# Designing a minibinder for a SpaA-like prealbumin fold domain

A surface of strands and loops poses a mixed chemical problem: nonpolar side chains lie beside charges and backbone groups, and a partner that displaces their water must offer something in return. The target here is a SpaA-like prealbumin fold domain-containing protein from Streptomyces, possibly just one domain of it, and the binder is a 93-residue helical miniprotein. All structures and changes in binding come from a computational model, and none is measured.

Target sequence: MTPTTGSLTLDKTDAKNGRPLAGAVFELWRESNDVPGLQTTGADPDTLTDAGCSTDGAGQCAFDDLPLGEYYLREIAVPEGYVLPANPVSGPFEVTEANSSEGVTVELSNKRGEPCKGKDCKDDTHKSTHA

Starting binder: SKKKEMKILLIIILIILKIMYKKTKDKKARKAIKFEIKIIKLLLKNKQVSEEALKELQKRITDLAYKVYGPKMAELINKIFDYFRKVMAKNKQ

The predicted pose of the binder on its target:
């Protein structure tokens, strides 16, 4: 009677030390055009769900009540000091009847950026030599 | 700073989205507007937003504004995004 649904949990960490990383913002997309990979634009894009998330203090995002299918996570913002990956899209992750009760767990990490150097940080206090 | 300009942009867009939500009774538009409001609120907590994601956010919100208000509001929103992105690019220098 009720359609089977599953879940997806994202565990986000600092790539160097493995600590939980809070404040990384993700979109959850569902494969809906049968073309491999995530298509966010064009005539027949995949489906942007209404389940956006920012990772919490434990580095987690939880997505519940997901229809069966293939999903992508797209990172759209990172905490201060971190670098957004060159490829911000992860997946596909398959939510199936077989894994619906246990849920799908995804582990992702971000690398810290180099400290602001020279002219790349001209909008901060490095301009303390004011005239 | 770039962080201040991003926050100001997001607050302006949030206000516009809330007004758009009150204006339309189209269920699909209301759902889309609520999602964008949620995203904007999440981004306000962060200081480093993807440029690619910001461009796509601009496109989605402009398209919603076209649907809800028409082309004049869509153009205004586009100009607001473009202004702040230009200012943030200059402040990087």
């Amino acid at each position: 009677m009720t359609p089977t649904t599953g879940s997806l949990t994202l565990d986000k960490t600092d790539a160097k030390n493995g600590r939980p990383l809070a404040g990384a913002v993700f979109e959850l997309w569902r494969e809906s055009n049968d073309v491999p990979g995530l298509q966010t634009t064009g005539a027949d894009p995949d489906t942007l769900t209404d389940a956006g998330c920012s990772t919490d203090g434990a580095g987690q995002c939880a997505f519940d009540d997901l229809p069966l299918g293939e999903y992508y996570l797209r990172e759209i913002a990172v905490p201060e000091g971190y670098v957004l990956p060159a490829n911000p899209v992860s997946g596909p992750f398959e939510v199936t009847e077989a894994n619906s009760s246990e849920g799908v767990t995804v582990e992702l990490s971000n690398k810290r950026g180099e400290p602001c150097k020279g002219k790349d940080c001209k909008d901060d206090t490095h301009k303390s030599t004011h005239a | 700073s770039k962080k201040k300009e991003m926050k100001i942009l997001l607050i302006i867009i949030l206000i516009i989205l809330k007004i758009m939500y009150k204006k339309t009774k189209d269920k699909k538009a209301r759902k889309a507007i609520k999602f964008e409001i949620k995203i904007i609120k999440l981004l306000l907590k962060n200081k480093q937003v993807s440029e690619e994601a910001l461009k796509e956010l601009q496109k989605r919100i402009t398209d919603l504004a076209y649907k809800v208000y028409g082309p004049k509001m869509a153009e205004l929103i586009n100009k607001i995004f473009d202004y702040f992105r230009k200012v943030m690019a200059k402040n990087k220098q």

Each design adds mutations to the reference, the best binder so far. Mutations always refer to the binder.

1. How would you characterise the impact of L42V and E52K on the bound state? It is predicted to be greatly destabilised. In the reference, L42 of helix 2 packs against target V25 and C53, while E52 of helix 3 only grazes target R74. The variant has no reliable pose. Valine may be too short to reach its partners, and lysine may repel R74, but the effects cannot be separated.

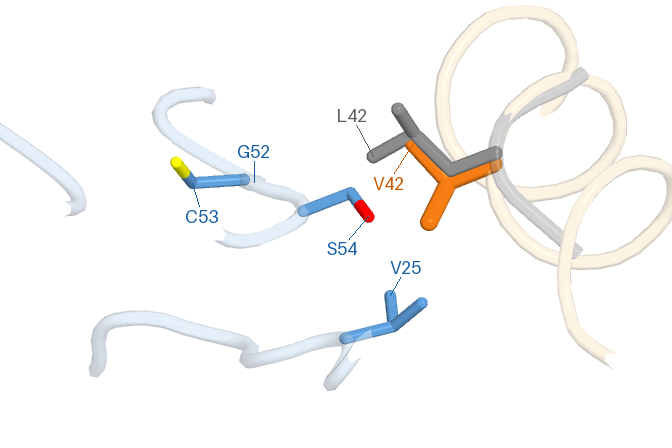
L42V on the reference pose near target V25, G52, C53 and S54, with the old side chain gray, the new one orange and target residues blue. Each close-up shows one of several predicted models, with close polar atoms joined by dashes; some don't hold up in repeat predictions, and the text doesn't count them.

2. Would S50N with E56H hurt the binder's grip? Yes, it is expected to weaken binding. Loop residue 50 keeps its backbone hydrogen bond to target I76 and its packing on target I76 and L84. In helix 3, H56 hydrogen-bonds to target T40 and R74 but lacks the salt bridge E56 makes with R74, a plausible cost. Binder K38 also stops packing on target G52.

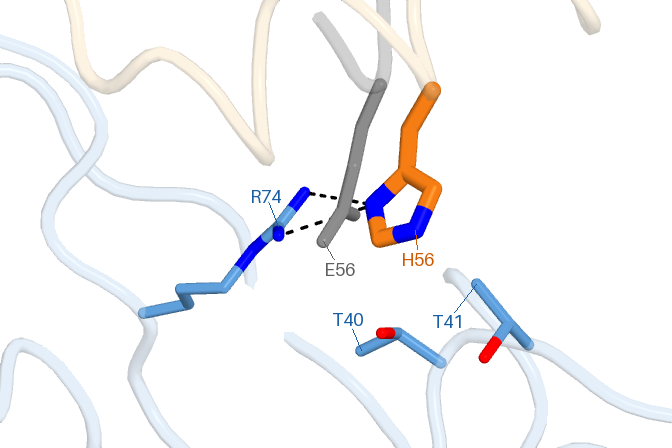
E56H with target T40, T41 and R74.

3. Are L42N and R60K likely to strengthen binding? No, the model has them weakening it severely, with no dependable pose. Asparagine puts a polar amide where L42 covers target V25. R60, in helix 3, normally forms a salt bridge with target E27 and rests against target L48; lysine preserves the charge but has less reach. Either change could be responsible.

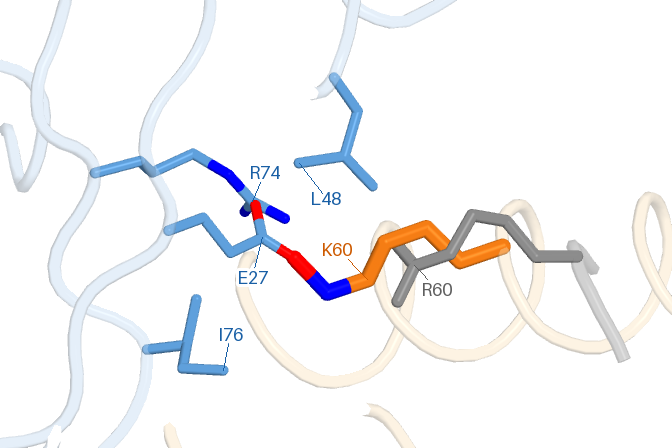
R60K with target E27, L48, R74 and I76.

4. What do K59E and N91A do to the bound state? They are predicted to stabilise it. Neither original residue contacts the target steadily. Afterwards, E59 in helix 3 just brushes target T41, and A91 in helix 4 still has no lasting partner, so the contacts do not explain the gain. This design becomes the reference.

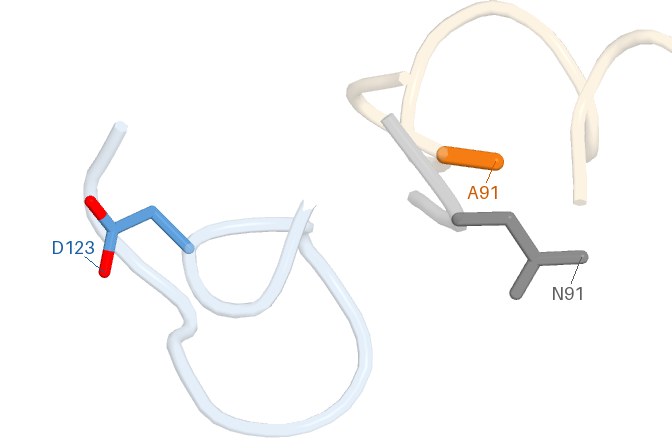
N91A with target D123.

5. Would Q48L with S50A loosen the binder's hold? No, the prediction is a tighter one. Both loop residues keep their backbone hydrogen bonds, to target V78 and I76 respectively. Binder L48 gives up glutamine's hydrogen bond to the backbone of target Y82 but now packs on target L84 as well as V78, while A50 packs as serine did. Nonpolar side chains probably suit this greasy patch. Both mutations are carried forward.

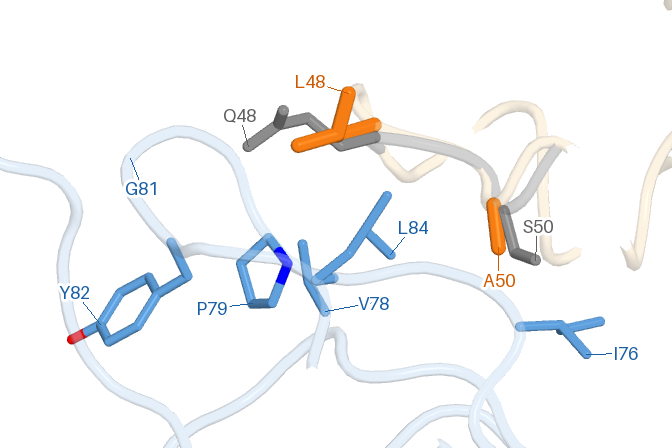
Q48L and S50A with target I76, V78, Y82 and L84.

6. Is binding likely to improve with E59Q and R60W? No, it is predicted to be far weaker, and no convincing pose emerges. E59 has little contact to lose. Tryptophan, however, cannot reproduce the salt bridge from R60 to target E27 and adds a bulky ring, making it the likelier culprit.

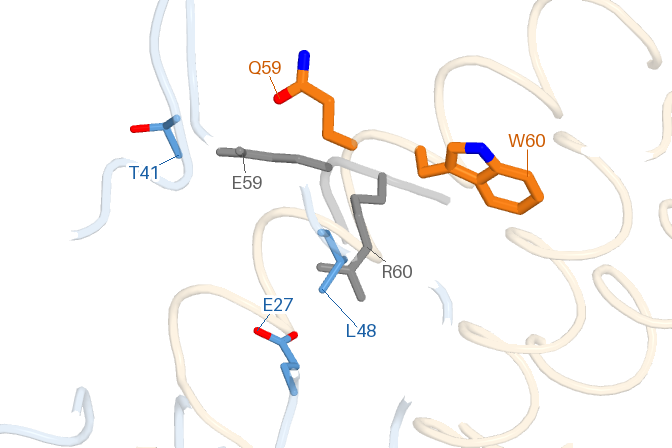
E59Q and R60W on the reference pose, with target E27, T41 and L48.

7. How does the bound state respond to L42Y and A50F? The model finds it strongly destabilised and cannot settle on a pose. L42 lies against target V25 and C53, and A50 against target I76 and L84. Aromatic rings retain much of the nonpolar character but demand more room, so crowding at either site is plausible.

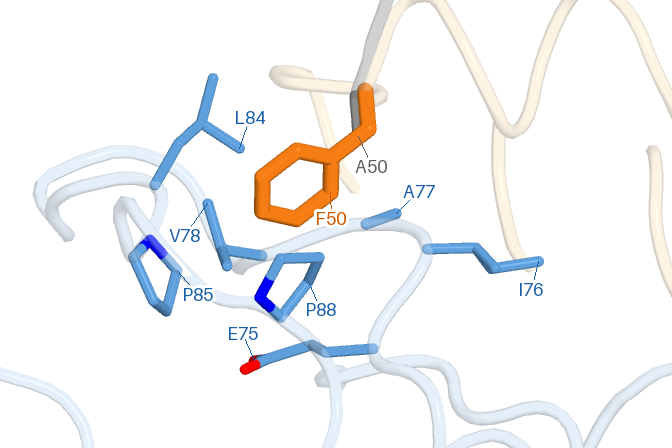
A50F with target I76, V78, L84 and P88.

8. Would L43F with E56D hurt the grip? Yes, predicted binding falls sharply, leaving no trustworthy pose. L43, in helix 2, packs on target V25 and I76, where phenylalanine may not fit. E56 engages target T40, T41 and R74; aspartate offers the same charge on a shorter arm. This pair alone cannot assign the blame.

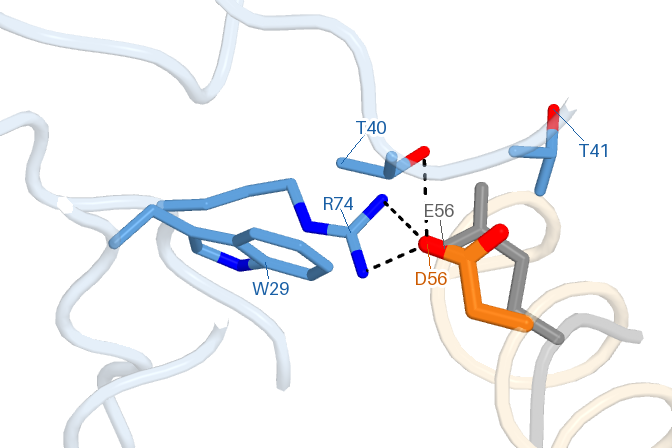
E56D with target W29, T40, T41 and R74.

9. Are L43V and A53P likely to strengthen binding? No, a large loss is predicted. V43 loses target V25 and hardly reaches I76. P53 keeps alanine's contact with target I76 and adds R74, but proline may strain helix 3. Binder N46 gains packing on target A77, while binder L48 leaves target L84. Poorer coverage of the nonpolar surface is a reasonable reading.

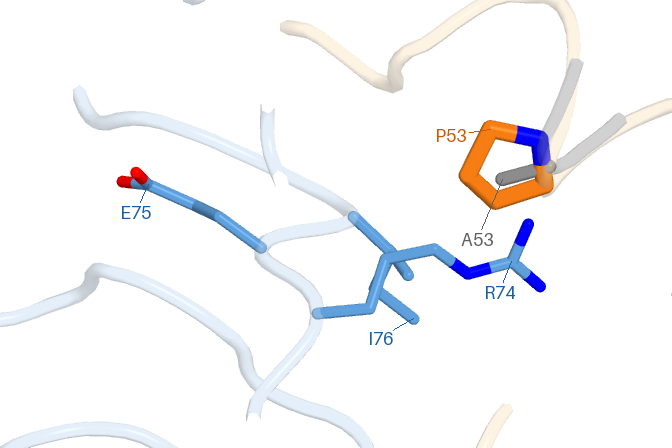
A53P with target R74, E75 and I76.

10. How would you describe the effect of A50M and E56D on the bound state? It is predicted to be essentially unaltered, so the reference stays. M50 keeps alanine's contacts and extends to target P85 and P88. D56 retains the bonds to target T40 and R74 but loses T41, and binder R60 now sits near the like-charged R74. Gains and losses may cancel. Since aspartate is tolerated here, L43F becomes the main suspect in design 8.

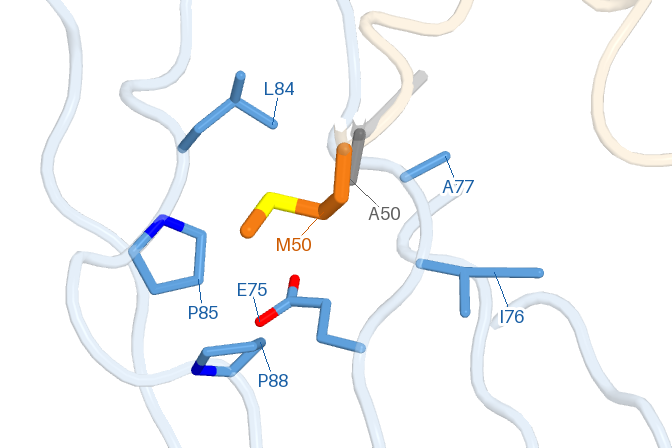
A50M with target I76, L84, P85 and P88.

11. Would L43R with L48Q weaken the binder's hold? Yes, drastically in the model, which finds no reliable pose. Arginine brings a charge to the place where L43 covers target V25 and I76. Glutamine replaces a leucine that packs on target V78 and L84, but the starting binder docks with Q48, which points towards L43R.

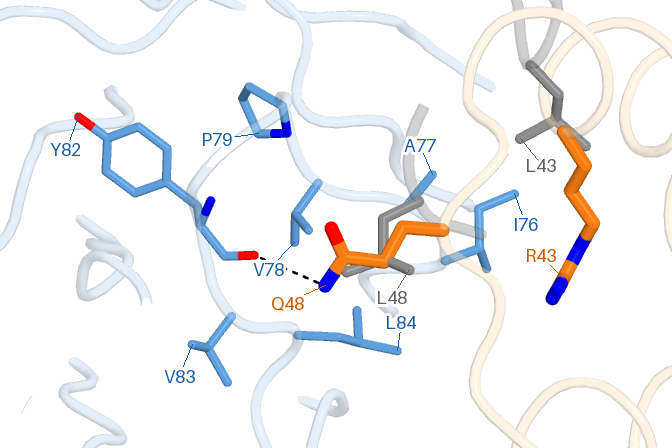
L48Q and L43R with target I76, V78, Y82 and L84.

12. Are F35K and E52W likely to strengthen binding? Yes, that is the prediction. In helix 2, F35 packs on target L48 and D50; K35 instead hydrogen-bonds to that leucine's backbone and lies against target T49 and D50, an acidic neighbourhood that should suit lysine. Where E52 grazes target R74, W52 spreads across R74, I76 and P88. Binder K38 and K47 gain hydrogen bonds to the target's D50 backbone and S54 respectively, although A50 stops packing on target I76 and R60 nears target R74. Neither mutation can claim sole credit, and both enter the reference.

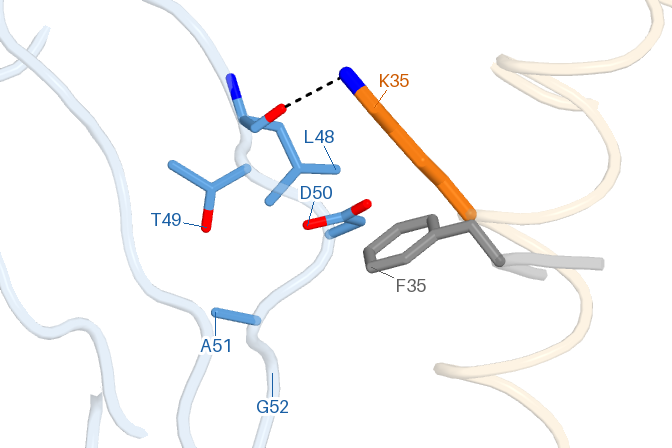
F35K with target L48, T49, D50 and G52.

13. What is the impact of E36Q and V49G on the bound state? The computed result is a large destabilisation. Residue 36, in helix 2, only skims target L48 before and after. Loop residue V49 lightly touches target I76, A77 and L84, whereas G49 grazes V78 and P79. The pose shifts: binder N46 takes up contacts with target G23 and V25, K47 loses G23, and K38 loses its hydrogen bond to target G52. Valine may help hold the loop in a shape that glycine lets slip.

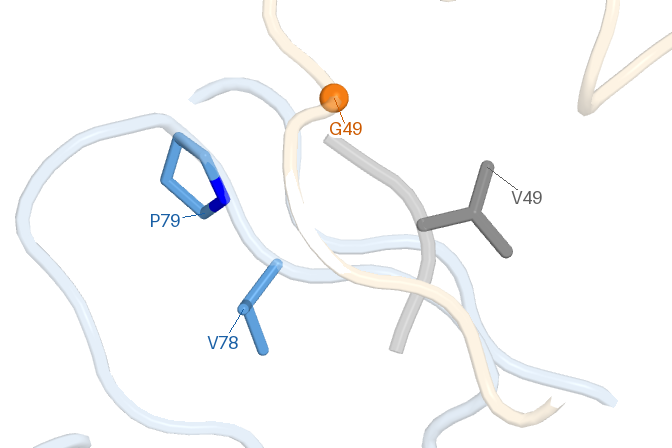
V49G with target V78 and P79, the old binder laid onto the new pose.

14. Would K47N with A50W hurt the grip? Yes, it is expected to weaken binding greatly. Loop residue K47 packs along target G23, V25 and A77 and hydrogen-bonds to the G23 backbone and to S54. The shorter asparagine holds none of these steadily. W50 keeps alanine's contacts with target I76 and L84 but adds nothing, so losing the lysine is the more evident explanation.

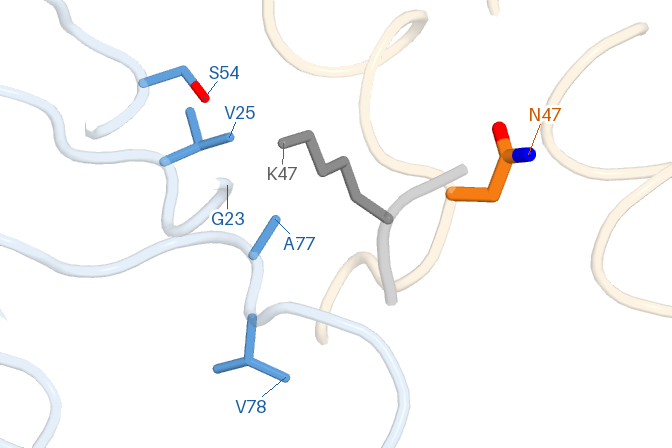
K47N with target G23, V25, S54 and A77.

15. Is stronger binding likely with L42F and V49W? No, the model predicts much weaker binding and no settled pose. L42 now nestles against target V25, G52, C53 and S54, and V49 makes only glancing contacts. Either ring could disturb the fit. With smaller, polar and aromatic replacements all accompanying a lost pose, position 42 appears to need leucine's particular shape.

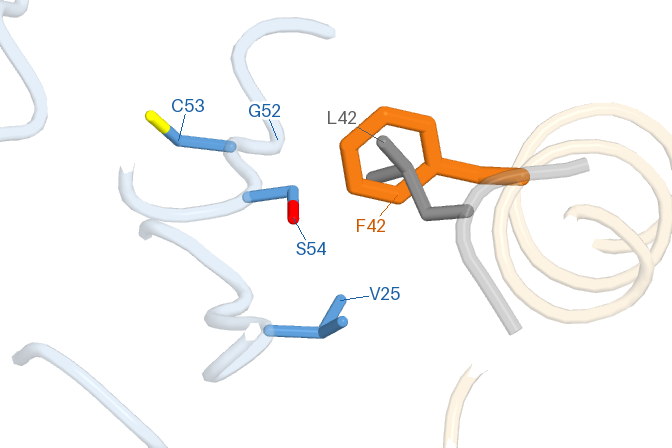
L42F with target V25, G52, C53 and S54.

16. How do L43Q and A50L affect the bound state? They are predicted to destabilise it severely, with no credible pose. Glutamine sets a polar group where L43 meets target V25 and I76. Leucine enlarges residue 50 beside target L84, though the methionine in design 10 shows that size alone need not be harmful. The pattern at position 43 makes L43Q the stronger suspect.

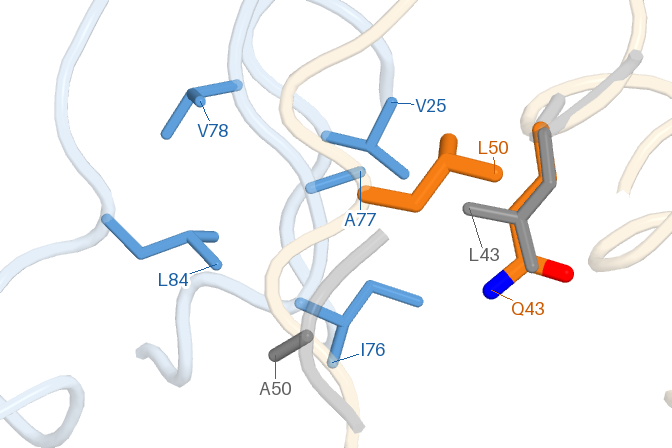
A50L and L43Q on the reference pose, with target V25, I76 and L84.

The best binder overall is design 12, carrying F35K, Q48L, S50A, E52W, K59E and N91A. It is predicted to bind far better than the start, through a confidently modelled interface.

Final binder: SKKKEMKILLIIILIILKIMYKKTKDKKARKAIKKEIKIIKLLLKNKLVAEWALKELQERITDLAYKVYGPKMAELINKIFDYFRKVMAKAKQ

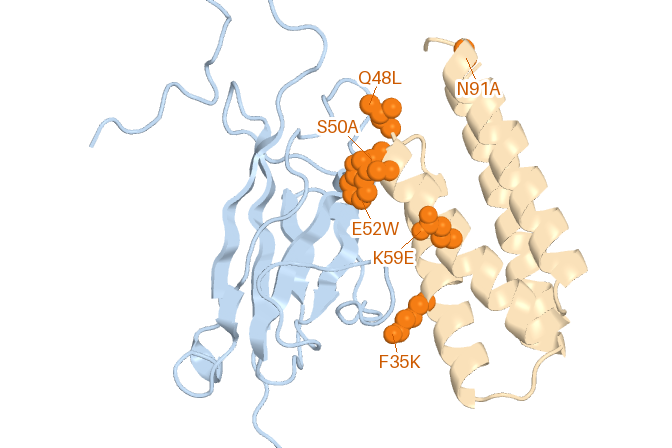
The final complex, with the target pale blue, the binder pale orange and side chains that differ from the start as orange spheres.

What does this target want from a binder? The predictions favor leucines at binder positions 42 and 43, covering target V25, C53 and I76. They favor a loop whose residues 48 and 50 pair with the backbone of target V78 and I76, with leucine at 48, valine at 49, and alanine or perhaps methionine at 50. Beside it, W52 and A53 cover target I76, and the tryptophan reaches R74 and P88.

Around this nonpolar centre, the favored binder has lysines at 35, 38 and 47 hydrogen-bonding to the target's backbone, an acid at 56 for target R74, and arginine at 60 for target E27. Its K3 also forms a salt bridge with target E80. Because mutations come in pairs, individual roles remain inferences, but the predictions argue against replacing L42, L43 or R60, shortening K47, removing the charge at 56, or placing glycine at 49 or proline at 53.